Q: What chemical problem does this site on HypA, a hydrogenase maturation factor from unclassified Candidatus Margulisiibacteriota, pose for a binder?

A: It offers a strand edge beside a helix, with nonpolar side chains interspersed among glutamates and lysines. A partner has to satisfy backbone hydrogen bonds and cover greasy surface without stranding nearby charges. All structures and binding effects here come from computed models, not measurements.

Q: The target sequence is: MLINESTVMHEMSIAQNIMDLCLEEGKKAKAEKIIKINIRIGRLTGIVSDSLTFCFDIMKEGTIADNAEMMIITNPVRLRCKKCETEYVVDDLPWMCANCDSLRYSIISGNEFYIESIELE

The starting design, a 64-residue minibinder, is: RRRARVYLQWRYDPDRGAYVPLIALIQREGDPVPRLYSVAPAGPGVPPPSPEEVEDFLARVARQ

The predicted pose of the binder on its target:
């Protein structure tokens, strides 16, 4: 698979930010171990979960997160129809309203990326 | 050793081009509800959370 270097740096940079934040939160809570990191990623972000997990697994060695599990939930694309205001979830194109078949929409979710919670011991 | 869970609410900081954590709640094992743990200092472009935002986050997490 041909992946340009900027794509790899993206997931590595993200993983580093996650690691820094988790270690900071662990320090504030005087934790001995980070057990789980629960993350939500919207499908529209383009973040490849396996690549993110791979980067994190390398970075966690030698830290209080060395045995931590990264749990990733991918959030679906949720839309609101501009014609009938029905909220609906989409997978593949075309993105059509589930009620009236309109192609006009606003995006409710699918662009988010955040750490939802961190489990500590 | 008591387990704990820290819940984070994020806000986009346009000056950094990144999301920053704004509200942290903590719930230690055995506690019935989470409680406010920390509020990040306001930075340029990231106002501090309002009391309503904090209460809304608390309510959402408590219903999990």
């Amino acid at each position: 698979m041909l992946i340009n270097e900027s794509t790899v740096m993206h997931e590595m940079s993200i993983a580093q930010n996650i690691m820094d934040l988790c270690l900071e939160e662990g320090k504030k809570a005087k934790a001995e171990k980070i057990i789980k990191i629960n993350i939500r990623i919207g499908r529209l972000t383009g973040i490849v979960s396996d690549s993110l997990t791979f980067c994190f697994d390398i970075m966690k060695e030698g830290t209080i997160a060395d045995n931590a599990e990264m749990m990733i939930i991918t959030n679906p694309v949720r839309l609101r129809c501009k014609k009938c205001e029905t909220e609906y979830v989409v997978d593949d194109l075309p993105w059509m309203c589930a009620n009236c078949d309109s192609l006009r929409y606003s995006i409710i979710s699918g662009n988010e990326f955040y750490i939802e919670s961190i489990e500590l011991e | 050793r008591r387990r704990a869970r820290v819940y984070l609410q994020w806000r986009y900081d346009p000056d950094r081009g990144a999301y920053v954590p704004l509200i942290a709640l903590i719930q230690r094992e055995g506690d019935p509800v989470p409680r406010l743990y920390s509020v990040a200092p306001a930075g340029p472009g990231v106002p501090p959370p309002s009391p309503e935002e904090v209460e809304d986050f608390l309510a959402r997490v408590a219903r999990q």

Each round tests a mutation against the incumbent, the best design so far. The binder's Pro21, in its second strand, rests against the target's helical Leu21. Does Pro21Ala bring about stronger binding?

A: No, predicted binding weakens greatly, and the variant has no reliable placement on the target. Alanine probably covers the leucine less well than the proline ring, and it also frees the backbone.

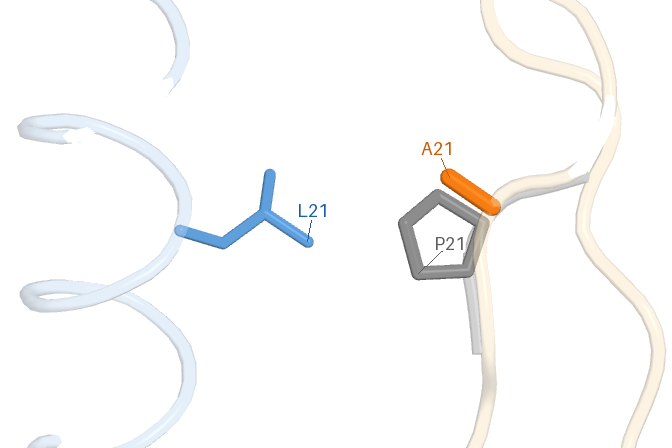
Pro21Ala near the target's Leu21, overlaid on the incumbent's pose, with the old side chain gray, the new one orange and target residues blue. Here and below, any dashes link polar atoms that lie close in one sampled model; the discussion ignores those that don't recur across predictions.

Q: Arg3, in the binder's opening loop, lies against the target's Ile35. Does the Arg3Asn variant show enhanced affinity?

A: No, predicted affinity is diminished, and the docking is uncertain. Arginine's long hydrocarbon stem can cover an isoleucine, which short, polar asparagine may fail to do.

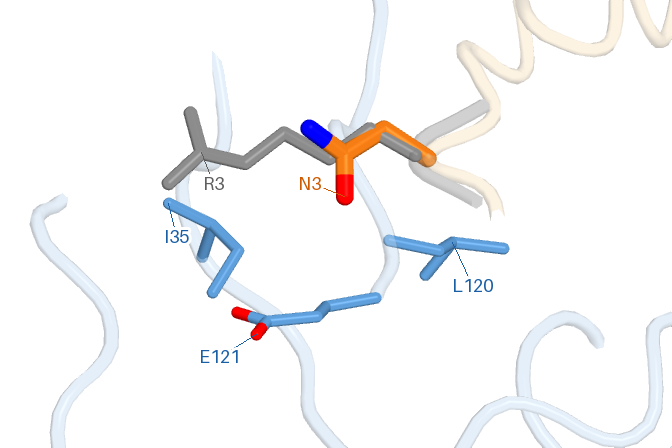
Arg3Asn with the target's Ile35, Leu120 and Glu121.

Q: Leu8, in the binder's first strand, touches the target's Ile115 and makes a backbone hydrogen bond with its Glu116. Would Leu8Asp make the binder better?

A: Probably not; it looks far worse, with no dependable bound arrangement. Aspartate likely brings a charge onto nonpolar surface, and it is poorly suited to strands.

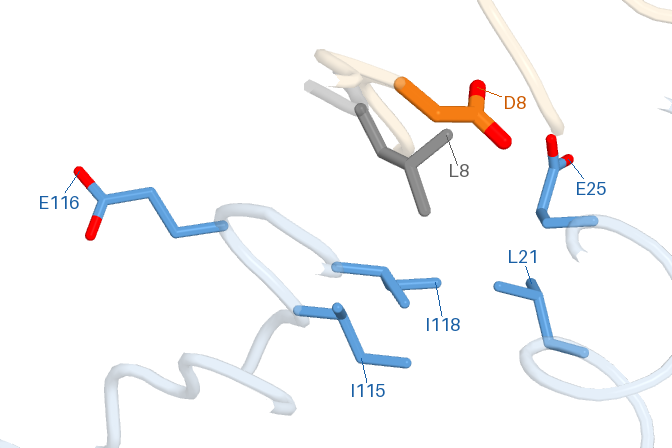
Leu8Asp overlaid on the incumbent's pose, near the target's Leu21, Ile115 and Ile118.

Q: Ala4, in that same binder strand, pairs its backbone with the target's Leu120. Is Ala4His deleterious to binding?

A: Yes, it is predicted to be severely deleterious, and the complex is left unresolved. Perhaps a ring needs more room than the paired strands allow here.

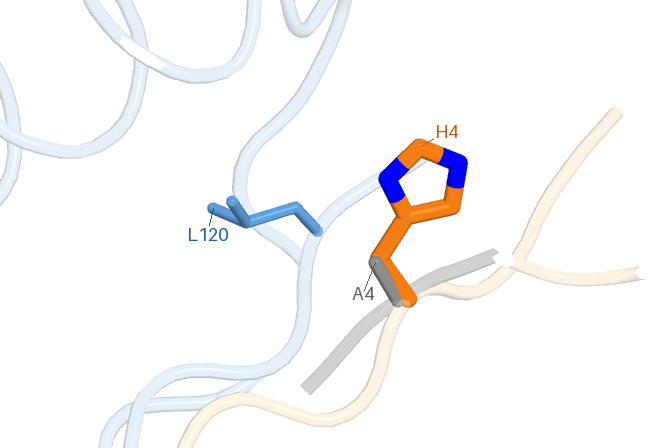
Ala4His overlaid on the incumbent's pose, beside the target's Leu120.

Q: Back to the binder's Leu8, against the target's Ile115. How would you rate Leu8Glu?

A: Harmful, most likely, though less so than aspartate. No convincing pose emerges. The extra methylene may offer some nonpolar contact, but a carboxylate remains a poor substitute for leucine's tip.

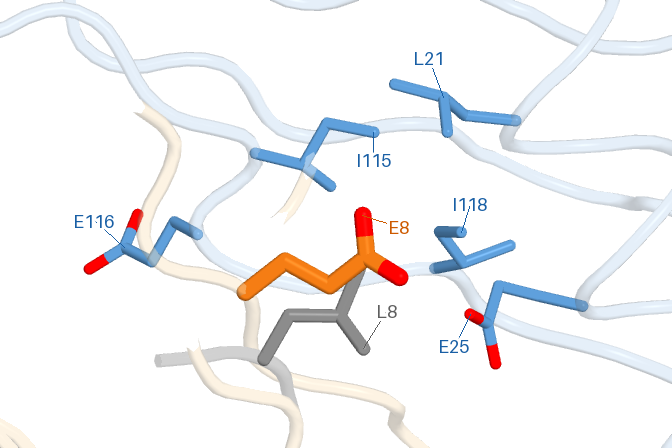
Leu8Glu with the target's Glu25, Ile115 and Ile118.

Q: Does Leu8Arg, putting a positive charge at that binder contact with the target's Ile115, impair binding?

A: Yes, predicted binding is badly impaired, and the binder's position is unclear. Both signs of charge fail despite the target glutamates nearby, suggesting that the spot favors hydrocarbon.

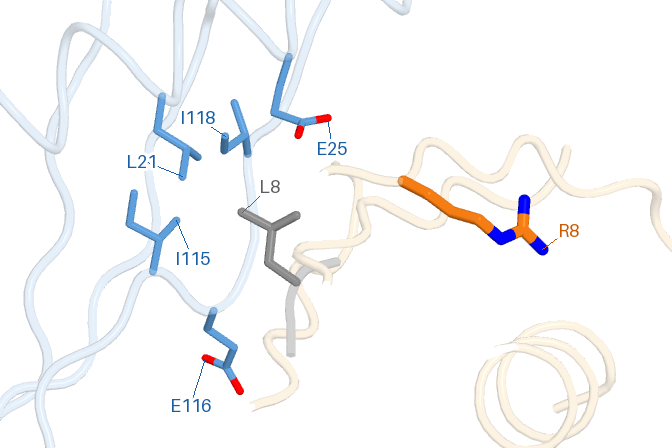
Leu8Arg overlaid on the incumbent's pose, near the target's Glu25, Ile115 and Glu116.

Q: Does Leu8His, offering the target's Ile115 a mostly uncharged ring in place of the binder's leucine, bring about stronger binding?

A: No, binding weakens in the prediction, again without a trustworthy pose. Flat, polar histidine presumably fits this surface less well than leucine.

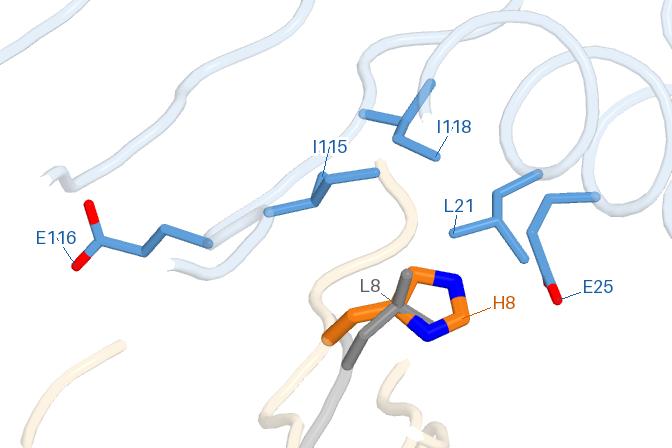
Leu8His with the target's Leu21, Ile115 and Ile118.

Q: The binder's Arg1 touches the target's Glu121 and forms a salt bridge with its Glu32. Does Arg1Phe show enhanced affinity?

A: No, computed affinity is sharply diminished, and no clear complex forms in the model. A wholly nonpolar ring may be unwelcome between carboxylates; this alone does not show that the salt bridge is needed.

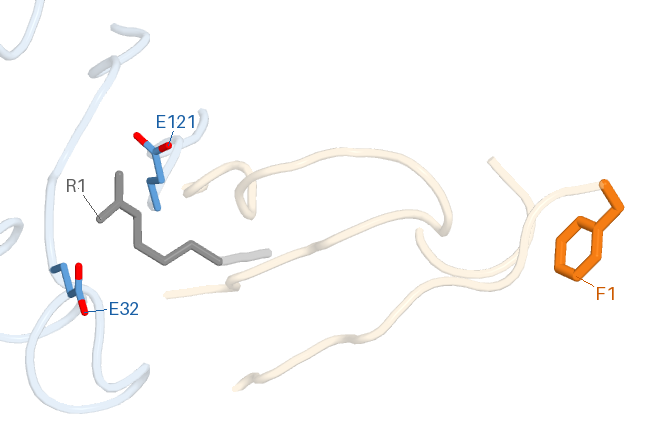
Arg1Phe overlaid on the incumbent's pose, near the target's Glu32 and Glu121.

Q: Would Ala4Asn, where the binder's backbone meets the target's Leu120, make the binder better?

A: Probably not; it looks much worse, and its placement is doubtful. Asparagine and histidine are both larger and more polar than alanine, so either crowding or polarity could be responsible.

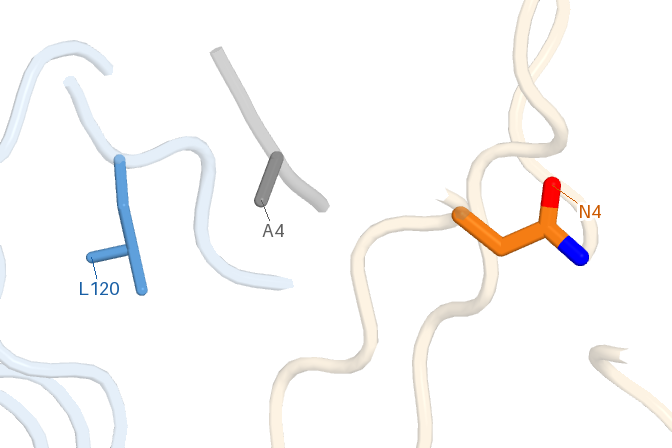
Ala4Asn overlaid on the incumbent's pose, beside the target's Leu120.

Q: Val6, in the binder's first strand, shares a backbone hydrogen bond with the target's Ile118. Is Val6Thr deleterious?

A: Yes, strongly so in the prediction, which settles on no secure pose. Threonine keeps valine's shape but swaps a methyl for a hydroxyl, which probably lacks a partner in nonpolar surroundings.

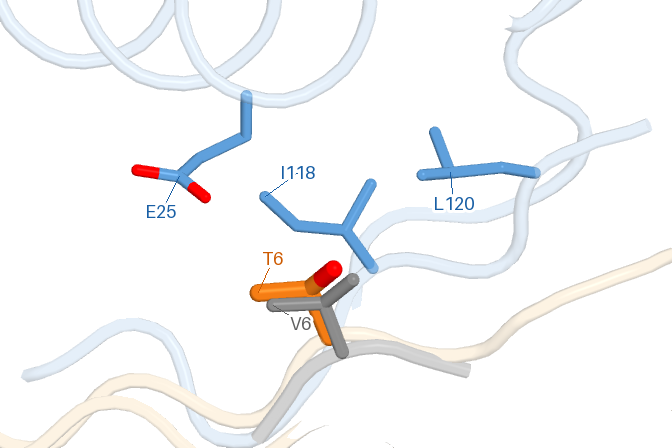
Val6Thr with the target's Glu25, Ile118 and Leu120.

Q: The binder's loop residue Arg2 only grazes the target's Leu120 and Glu121. How does Arg2Leu rate?

A: Very harmful, most likely, with the bound geometry undetermined. Such faint contacts do not explain so large a loss, though positive charge might help near this acidic stretch.

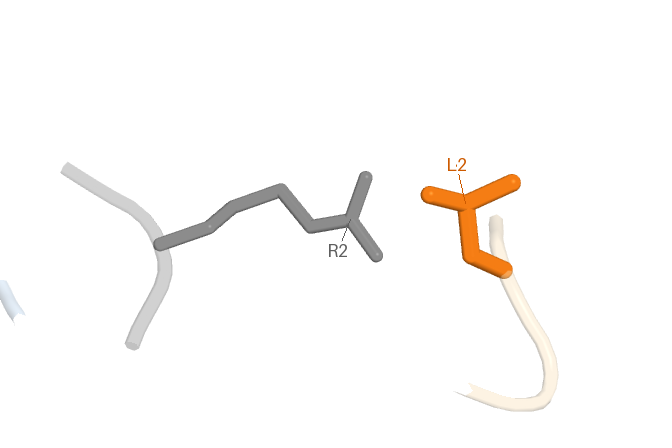
Arg2Leu overlaid on the incumbent's pose, with no target residue close enough to draw.

Q: Does Arg1His, replacing the binder arginine that meets the target's Glu32 and Glu121, impair binding?

A: No; predicted binding is left about intact. Histidine makes no persistent target contact, so the salt bridge appears dispensable. Phenylalanine's trouble may instead have been its greasiness. With no gain, the incumbent keeps Arg1.

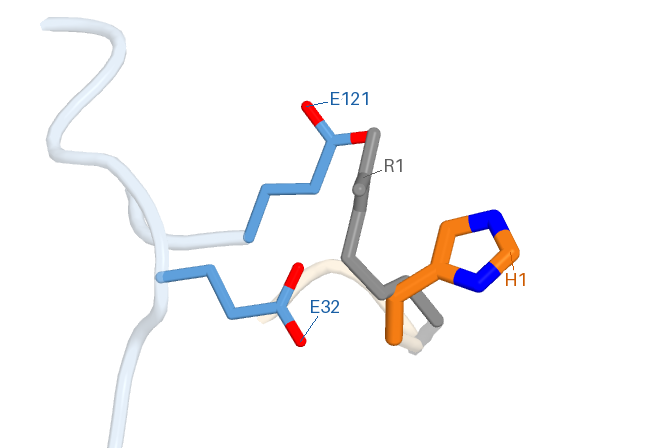
Arg1His with the target's Glu32 and Glu121.

Q: Does Leu8Ala, trimming the binder side chain that touches the target's Ile115, bring about stronger binding?

A: No, modelled binding weakens drastically, and the docking is unreliable. Being nonpolar is apparently not enough: the side chain probably has to fill the space too.

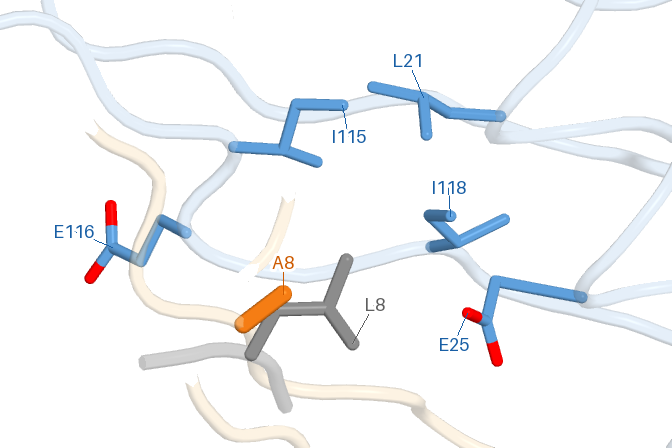
Leu8Ala with the target's Leu21, Ile115 and Ile118.

Q: Tyr37, in the binder's third strand, leans on the target's helical Lys28 and Ala29 and hydrogen bonds to their backbone. Does Tyr37Leu show enhanced affinity?

A: Yes, predicted affinity is enhanced, and this variant becomes the incumbent. Leucine still touches both residues, without the hydrogen bonding. Elsewhere, the binder's Val6 gains contact with the target's Leu120, while its Arg1 loses Glu32, salt bridge included. A smaller nonpolar group may suit the alanine and the lysine's stem, letting the strands settle more snugly.

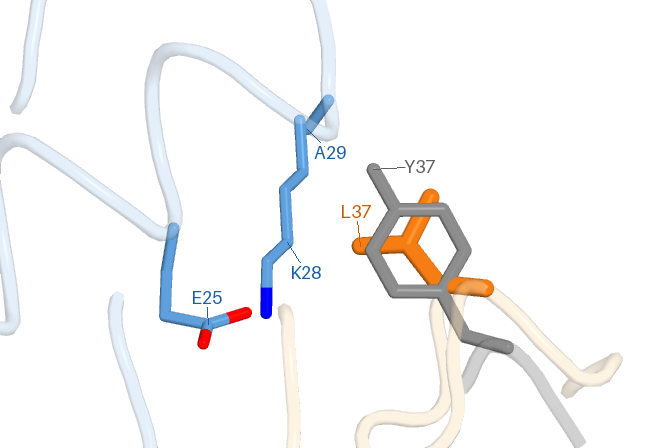
Tyr37Leu with the target's Glu25, Lys28 and Ala29.

Q: The binder's Val6 now touches the target's Leu120 as well as pairing with its Ile118. Would Val6Phe make the binder better?

A: Probably not; it looks far worse than the new incumbent and has no credible pose. The ring may overfill the space. Taken with threonine, this suggests a need for something both compact and nonpolar.

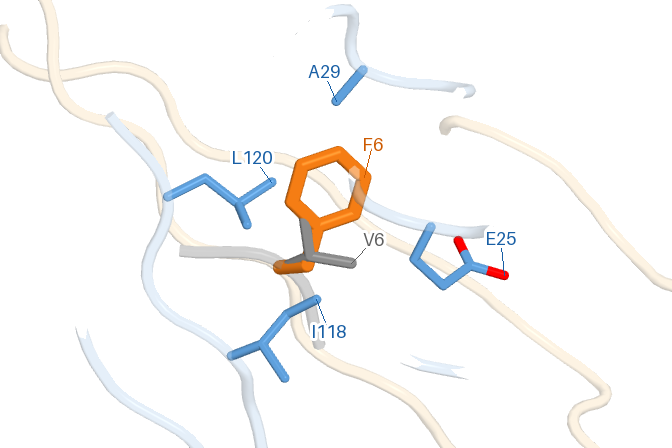
Val6Phe with the target's Ala29, Ile118 and Leu120.

Q: Trp10, in the binder's first strand, contacts the target's Leu21, Tyr114 and Ile115, and hydrogen bonds to the Ile115 backbone. Is Trp10Pro deleterious?

A: No; it is predicted to be advantageous and is carried forward. Proline keeps only the Tyr114 contact, but the binder's Tyr19 now reaches the target's Glu112, Phe113 and Tyr114. Removing the bulky indole, or restraining the backbone, may let that tyrosine approach and more than repay the loss.

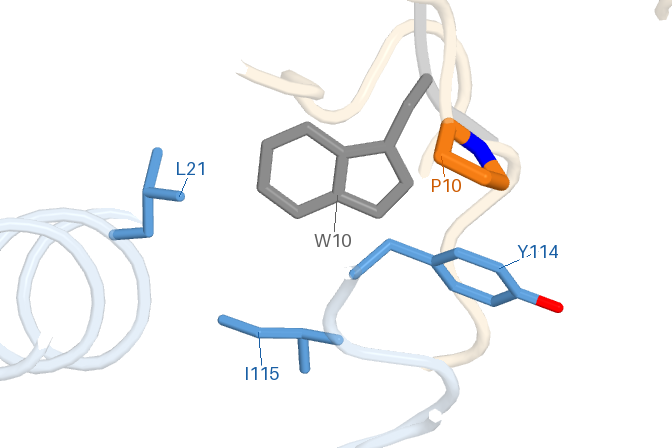
Trp10Pro with the target's Leu21, Tyr114 and Ile115.

Q: Ile26, in the binder's second strand, sits against the target's Ala29. How would you rate Ile26Glu?

A: Harmful, most likely. Glutamate scarcely reaches Ala29, whose methyl offers a charge nothing to pair with. Losing a strand-favoring isoleucine may also unsettle the binder's sheet.

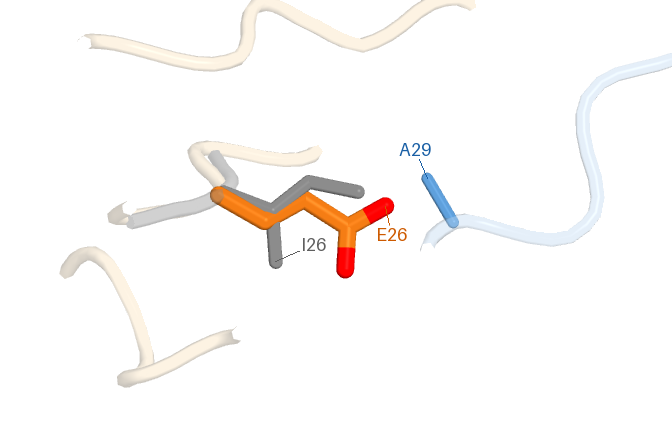
Ile26Glu beside the target's Ala29.

Q: The binder's Ala4 still pairs with the backbone of the target's Leu120. Does Ala4Gly impair binding?

A: No, it improves predicted binding and joins the incumbent. The backbone hydrogen bond remains and no new contact appears, so contacts alone do not explain the gain. Since histidine and asparagine both fared badly, tight space is a plausible reason.

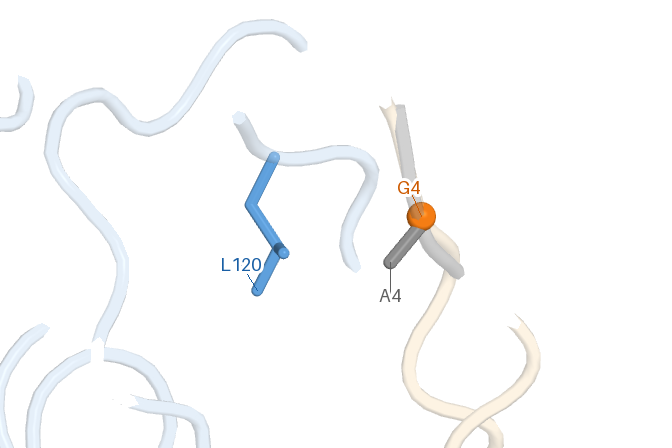
Ala4Gly beside the target's Leu120.

Q: The binder's Leu8 now touches the target's Glu25 and Ile115, and still pairs with its Glu116. Does Leu8Ile bring about stronger binding?

A: No, predicted binding weakens. Isoleucine keeps Ile115 and the backbone bond but trades Glu25 for Ile118. The binder's Arg1 regains contact with the target's Glu32, while its Ser38 loses a hydrogen bond to the target's Lys28. Branching nearer the backbone probably shifts the fit, so shape seems to matter even at equal size.

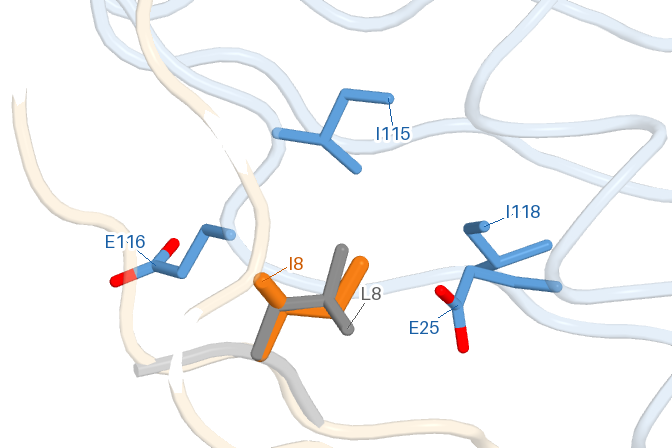
Leu8Ile with the target's Glu25, Ile115, Glu116 and Ile118.

Q: Which design is best overall?

A: The one carrying Tyr37Leu, Trp10Pro and Ala4Gly. It is predicted to bind far better than the starting design, with an interface modelled at high confidence.

Its sequence is: RRRGRVYLQPRYDPDRGAYVPLIALIQREGDPVPRLLSVAPAGPGVPPPSPEEVEDFLARVARQ

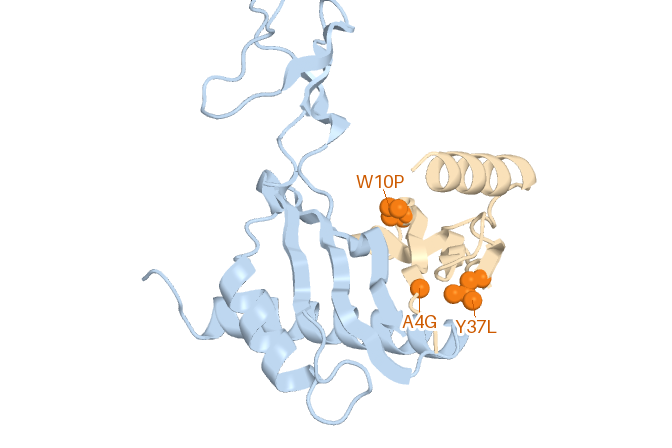
The final complex, with the target pale blue, the binder pale orange and side chains that differ from the start shown as orange spheres.

Q: What does this target want from a binder?

A: The predictions favor a strand paired along the target's edge, with binder positions 4, 6 and 8 hydrogen bonded to the backbones of its Leu120, Ile118 and Glu116. Of the residues tried, glycine does best at 4, compact nonpolar valine at 6, and leucine at 8.

Against the target's helix they favor nonpolar contacts: the binder's Pro21 on Leu21, its Ile26 near Ala29, and its Leu37 on Lys28 and Ala29. Proline is preferred to tryptophan at binder position 10, with Tyr19 reaching the target's Glu112 and Phe113.

Arginines are favored at binder positions 2 and 3, the latter touching the target's Ile35 and forming a salt bridge with its Glu121. The binder's Arg5 pairs with the target's Glu119, and its Ser38 and Arg28 hydrogen bond to the target's Lys28 and Ala29 respectively, though none of those three is tested by mutation.

The predictions disfavor added bulk at binder positions 4 and 6, polar or charged replacements at 6, 8 and 26, trimming 8 or 21 to alanine, and greasy replacements at 1 and 2. Close fit along the paired strand appears to count for more than keeping every hydrogen bond or salt bridge around it.